# Refining a nanobody against a response regulator

Target, a response regulator or one domain of it: MTRVMIVDDSEESRLLLKDFLLAHNHDVVGEASDGIEAIEKYYSIKPELIFLDLVMPNLDGLSVLKKIRSQDHSSKIIVITGNDDQNIFNECTKLGVLAFLIKPFNLNDVLDIIYFSNEITLMK

Starting nanobody binder, numbered sequentially along its chain: QLQLVESGGGLVQAGGSLRLSCTASGSLSLAGWFRQGPGKEREFVAYIQWNIGITYYADSVKGRFTISRDNAKNTLYLQMNSLKSEDTAVYYCAATGSGPDGEAVWGKGTRVTVSS

A model of the two together, with the target as the first chain:
Amino acid sequence: MTRVMIVDDSEESRLLLKDFLLAHNHDVVGEASDGIEAIEKYYSIKPELIFLDLVMPNLDGLSVLKKIRSQDHSSKIIVITGNDDQNIFNECTKLGVLAFLIKPFNLNDVLDIIYFSNEITLMK
Amino acid sequence: QLQLVESGGGLVQAGGSLRLSCTASGSLSLAGWFRQGPGKEREFVAYIQWNIGITYYADSVKGRFTISRDNAKNTLYLQMNSLKSEDTAVYYCAATGSGPDGEAVWGKGTRVTVSS
Repeated sequence: MTRVMIVDDSEESRLLLKDFLLAHNHDVVGEASDGIEAIEKYYSIKPELIFLDLVMPNLDGLSVLKKIRSQDHSSKIIVITGNDDQNIFNECTKLGVLAFLIKPFNLNDVLDIIYFSNEITLMK
Repeated sequence: QLQLVESGGGLVQAGGSLRLSCTASGSLSLAGWFRQGPGKEREFVAYIQWNIGITYYADSVKGRFTISRDNAKNTLYLQMNSLKSEDTAVYYCAATGSGPDGEAVWGKGTRVTVSS
């Protein structure tokens, strides 16, 4: 059971992903609908795995990612995005993002990513 | 059911090169290489997110190993350069895309021995 936080400005998208994760024995310990809320909840919750939508109002997901990584290199982060911009993928990978979900994505891809993230050791 | 068949293992001198292949019988989502050295636990080597081609490496192999894919052949590769004795291991291909609950399917492994 993985402690998961979902960051996405779409309530429908969050609910769909949340229900799927709960049905597959993962604990959704937090949700955020914008980048400012995401940073606040990240500090209070300290989730093991974060699903982070890059496109949000107010503070975008890349800014959230940079903020989290300024203090924490251990959280597993999966980026959700509607486009496949290689420059953004490269920047996110340098910041330690483990995988990308390109909208529209198959929910079974979420399980694949969780499995591989659990098999990979973060220690050098 | 997804099946993975590794090949390309063998004996090689330190400083040498070897290319491993892993052919899959079905659709792939995440695919990668793990290894288990003598007396060690299995460890991550590299993986690729198949549809977008983004690659990830363990620190111990960065700059020496290259993971790649061939969509037409449904085949995963690991190019291993500048091999060291500590790279001696059984190398396993693992991939997801067809398993229940996201579980990976594992190949039987291919042995790589690096001699000094």

All structures and binding effects described here come from computation, not from measurement.

## The target's acidic patch

What does S29L do to the starting design? Predicted affinity increases, and this variant becomes the best design so far. The binder's serine touches target D112 and hydrogen-bonds to it. Leucine gives up that bond but rests against both D109 and D112. Elsewhere, binder I52 reaches target F89, binder Y56 bonds to the backbone of target V97, and the binder's G97 backbone bonds to D112, while its L30 and T96 lose some packing. Broader coverage and these adjustments probably outweigh the losses.

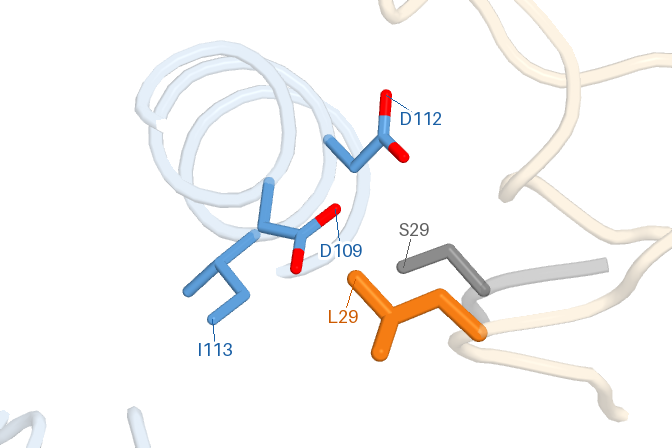
S29L beside target D109, D112 and I113, with the old side chain gray, the new one orange and target residues blue. Each close-up shows one of several predicted models, with close polar atoms joined by dashes; the discussion ignores those that don't recur across predictions.

## Around target F89 and F100

With L29 in place, how does I54T fare? The variant is far less likely to bind, by the model, so I54 stays. Isoleucine lies against target F89 and T93, whereas with threonine the binder has no reliable placement. A smaller, polar side chain probably suits this greasy surface poorly.

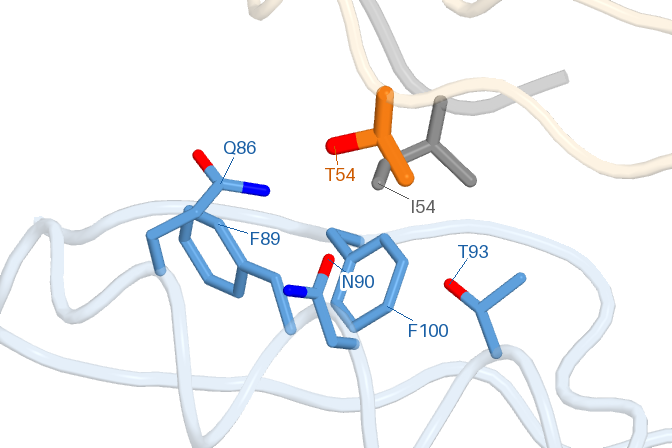
I54T with target Q86, F89, N90, T93 and F100.

What follows from Q49Y? Predicted affinity decreases sharply, and Q49 is kept. Glutamine touches target A99 and hydrogen-bonds to the backbone of F100, in a strand. Tyrosine leaves the binding geometry uncertain, perhaps because its rigid ring cannot fit where the slender amide reaches the backbone.

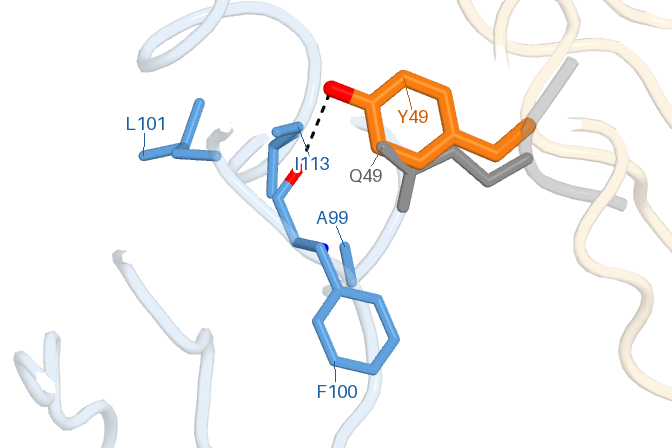
Q49Y near target A99, F100, L101 and I113.

How does the complex respond to I52P? The replacement is predicted to destabilize it severely and is dropped. Isoleucine contacts the rings of target F89 and F100, but no dependable arrangement emerges with proline. Proline has less reach and restricts the backbone, so it may distort this binder loop.

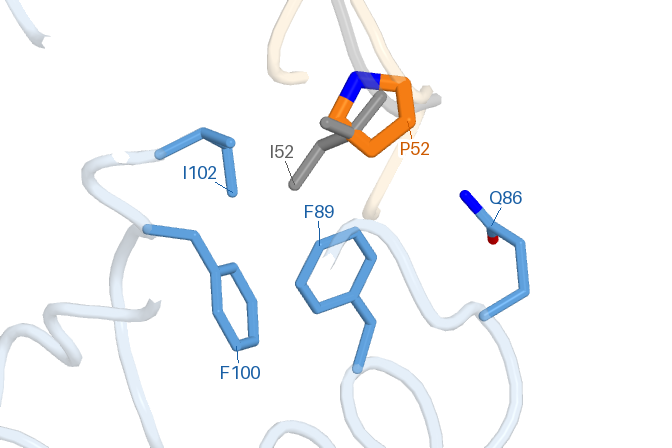
I52P laid onto the earlier design's pose, near target F89, F100 and I102.

## Beside target N108

What is the effect of D101S? It is predicted to improve binding and joins L29 in the best design so far. The binder's aspartate has no lasting target contact, while serine meets target N108. The backbone hydrogen bond to target D112 passes from binder G97 to G102, and binder E103 leaves target Y115. Removing a negative charge near an acidic helix plausibly helps.

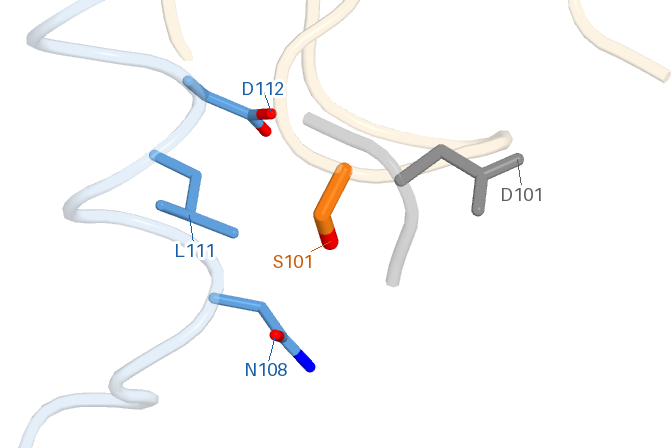
D101S beside target N108, L111 and D112.

## Target L98 and the neighbouring surface

What happens when Y47F removes a hydroxyl from the binder? Predicted affinity decreases greatly, so Y47 remains. Tyrosine hydrogen-bonds to the backbone of target L98 and nestles against L98, F116 and I120. Phenylalanine keeps only the F116 contact, and the binder sits differently on the target. This suggests that the hydroxyl helps set its orientation.

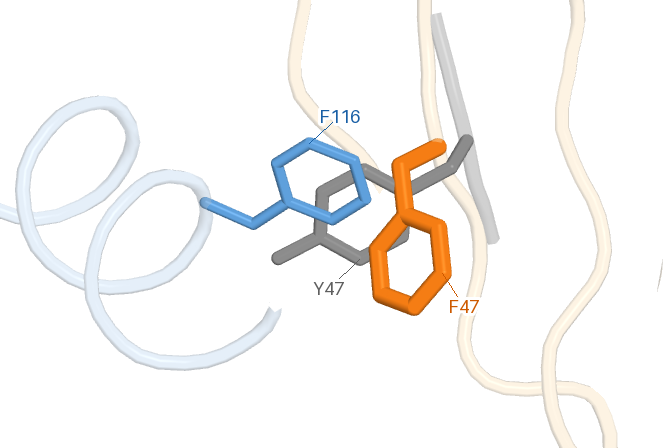
Y47F near target F116, with the old binder laid onto the new pose.

And Y47K? This replacement is predicted to impair binding severely and is discarded. Lysine preserves the bond to the target's L98 backbone and still touches F116 and I120, but no longer packs against L98. Binder R42 loses its salt bridge to target E119 and binder S101 leaves target N108, though binder W106 reaches target M123. Together, the replacements at position 47 suggest that it needs both an aromatic ring and a hydrogen-bonding group.

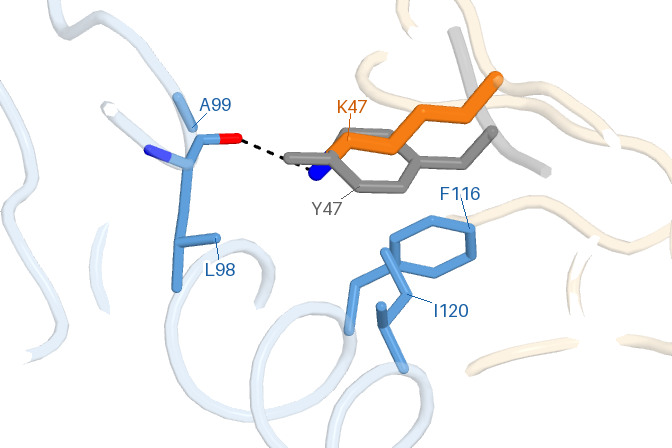
Y47K among target L98, A99, F116 and I120.

What comes of Y56F? Predicted affinity is about the same, and the best design so far keeps Y56. Tyrosine leans on target L98, and phenylalanine touches T93 as well, so the hydroxyl seems dispensable. The salt bridge from binder R42 to target E119 disappears here too, which suggests that its loss alone does not explain the Y47K result.

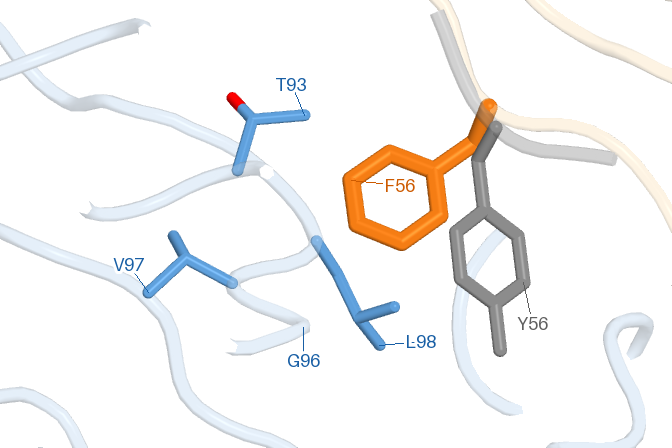
Y56F beside target T93, G96, V97 and L98.

How does I52T compare with the best design so far? By the model it is less likely to bind, and it is not adopted. Threonine holds on to target F89 but loses isoleucine's contact with F100. As with proline, the likely shortcoming is the lack of a hydrophobic side chain able to span both rings.

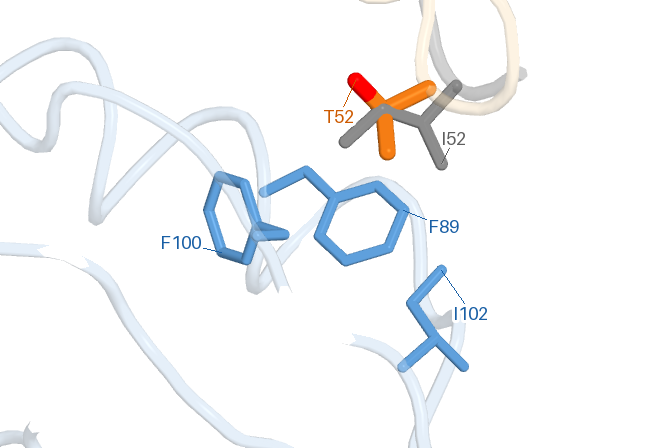
I52T near target F89, F100 and I102.

## The binder loop facing target D112

What does G102N do? It is predicted to destabilize the complex greatly, so glycine stays. The binder's G102 backbone hydrogen-bonds to target D112, and with asparagine the binder cannot be placed with confidence. A side chain may crowd this close approach or disfavor the loop's shape.

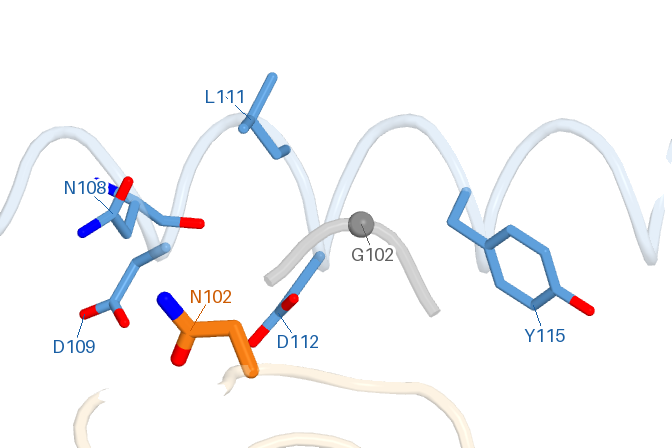
G102N laid onto the earlier design's pose, near target N108, D112 and Y115.

What about an aromatic residue there, G102Y? Predicted affinity decreases steeply, and G102 is again retained. Where glycine supports the bond to target D112, tyrosine yields no trustworthy binding arrangement. Similar results from such different side chains point to a need for glycine's small size or backbone freedom.

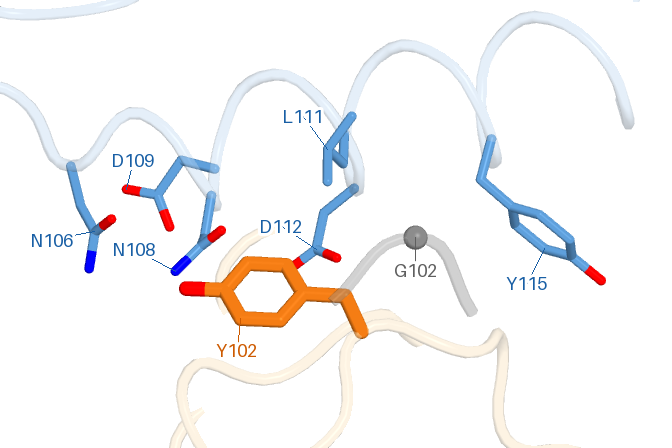
G102Y laid onto the earlier design's pose, near target N106, N108, D112 and Y115.

## Around target T93

How does Y56W affect the design? It is predicted to impair binding heavily and is set aside. Tyrosine touches target L98, while tryptophan spreads over T93, G96, V97 and L98. These contacts do not explain the loss, although the bulkier ring may fit only with strain.

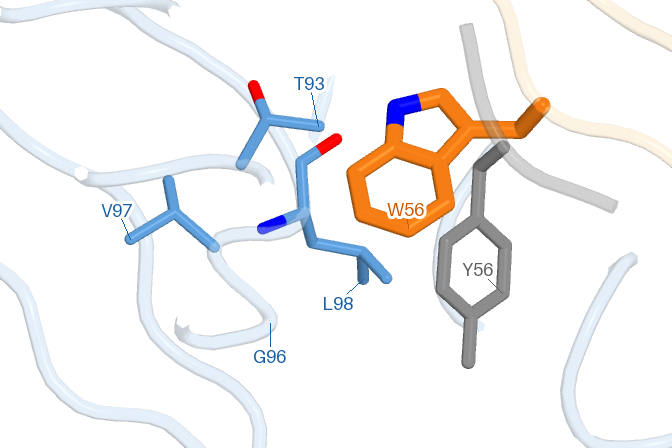
Y56W with target T93, G96, V97 and L98.

What changes with T55S? The modelled affinity holds roughly level, and T55 stays. Threonine only grazes target T93, and serine makes no persistent contact. Although binder I54 loses touch with target F100, the methyl group at position 55 appears to matter little.

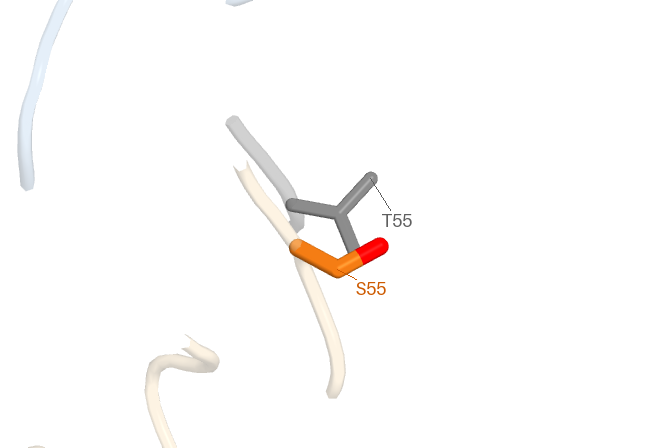
T55S, with no target residue close enough to be drawn.

How does I54T fare now that the binder carries S101? The variant is again far less likely to bind, by the model, and I54 is kept. Here isoleucine rests on target F89 and F100, and threonine once more leaves the binder without a convincing position. The repeat strengthens the inference that this site needs hydrophobic bulk.

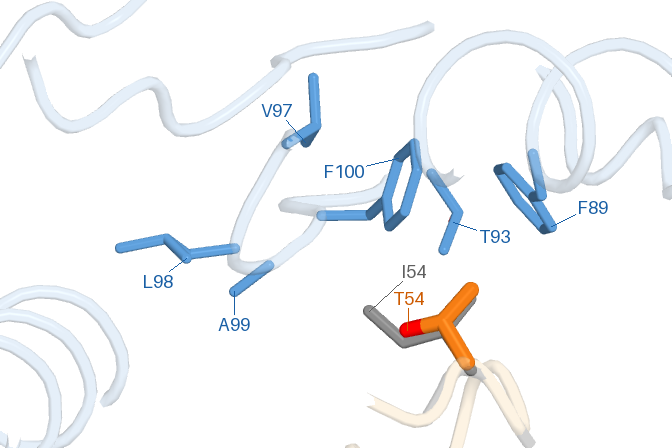
I54T laid onto the earlier design's pose, near target F89, T93, L98 and F100.

## Along the target helix from D109 to E119

What happens when L29S restores the starting residue? Predicted affinity decreases by a wide margin, so L29 remains. Leucine sits against target D109 and D112, which serine merely brushes. Binder L30 regains contact with D112, evidently without compensating. Leucine's reach seems valuable even beside acidic residues, whose carbon atoms also offer a packing surface.

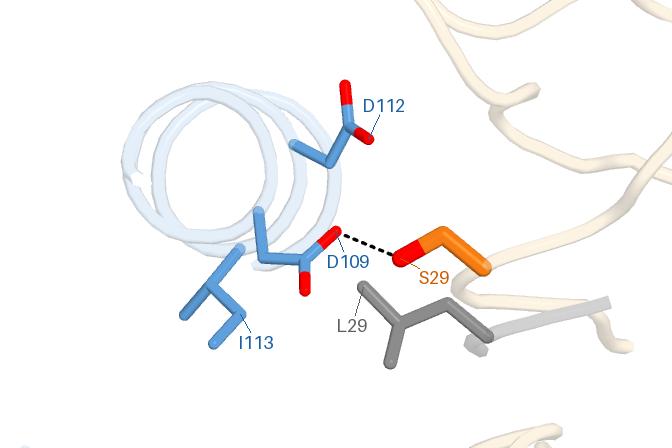
L29S beside target D109, D112 and I113.

What results from A104V? The replacement is predicted to stabilize the complex and is carried forward with L29 and S101. Alanine touches only target Y115, whereas valine also reaches F116 and E119. Binder T96 gains a hydrogen bond to target D112, while binder G102 loses its own and binder S101 parts from target N108. Valine's branched side chain probably fills space along the helix well enough to repay those losses.

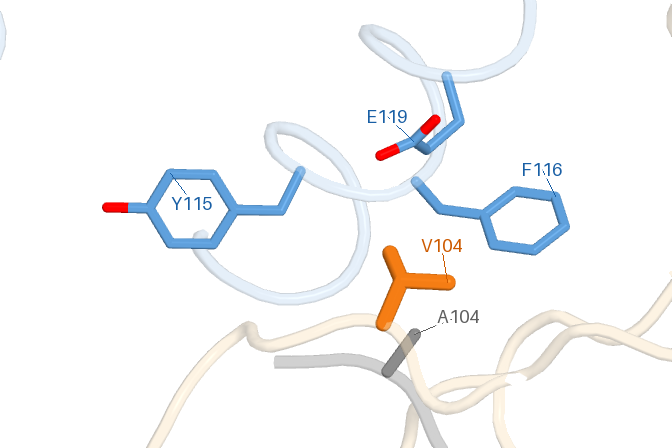
A104V with target Y115, F116 and E119.

## Near target T93 and G96

With V104 in place, what does Y56T do? Predicted affinity hardly moves, and Y56 is retained. In this design tyrosine lies against target T93, which threonine only skims. The ring therefore seems to contribute little, consistent with a position that accepts phenylalanine or threonine but not the bulk of tryptophan.

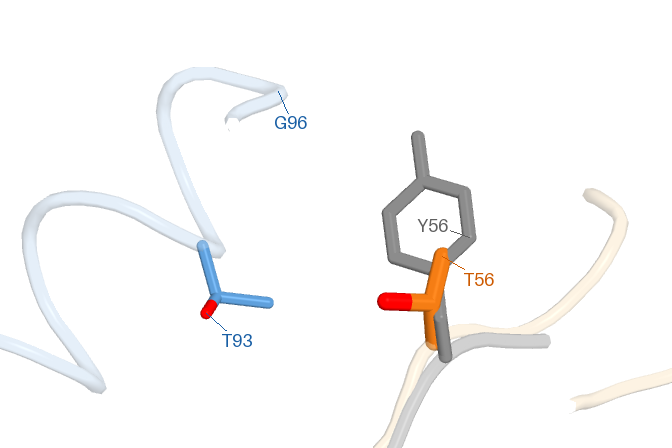
Y56T near target T93 and G96.

## The whole interface

The best design overall carries S29L, D101S and A104V, and its predicted binding is far better than that of the starting design.

Final sequence: QLQLVESGGGLVQAGGSLRLSCTASGSLLLAGWFRQGPGKEREFVAYIQWNIGITYYADSVKGRFTISRDNAKNTLYLQMNSLKSEDTAVYYCAATGSGPSGEVVWGKGTRVTVSS

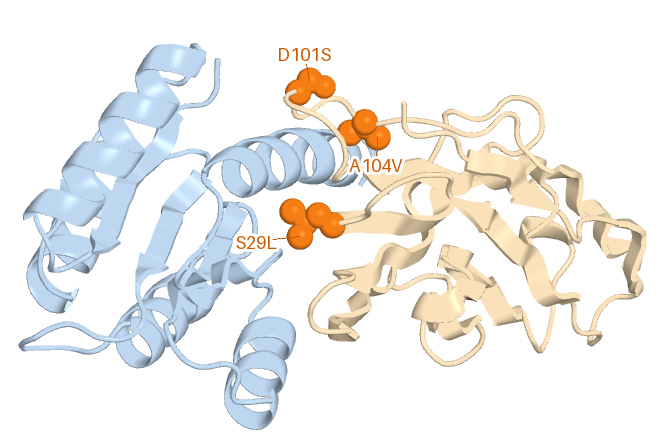
The final complex, with the target pale blue, the binder pale orange and the side chains from S29L, D101S and A104V as orange spheres.

The predictions favor a binder that covers the target's exposed hydrophobic residues while hydrogen-bonding to its backbone. Isoleucines at binder positions 52 and 54 suit target F89 and F100. Binder Q49 bonds to the backbone of target F100, and binder Y47 bonds to that of L98 while laying its ring against F116 and I120. Binder L30, F34 and F44 also cover that helix, although no variant tests them.

Along the same helix, the predictions favor leucine at binder position 29, valine at 104, an uncharged serine at 101 and glycine at 102. Positions 55 and 56 are more forgiving. The changes to avoid, by the model, are threonine at 52 or 54, proline at 52, serine at 29, loss of either ring or hydroxyl at 47, and added bulk at 49, 56 or 102.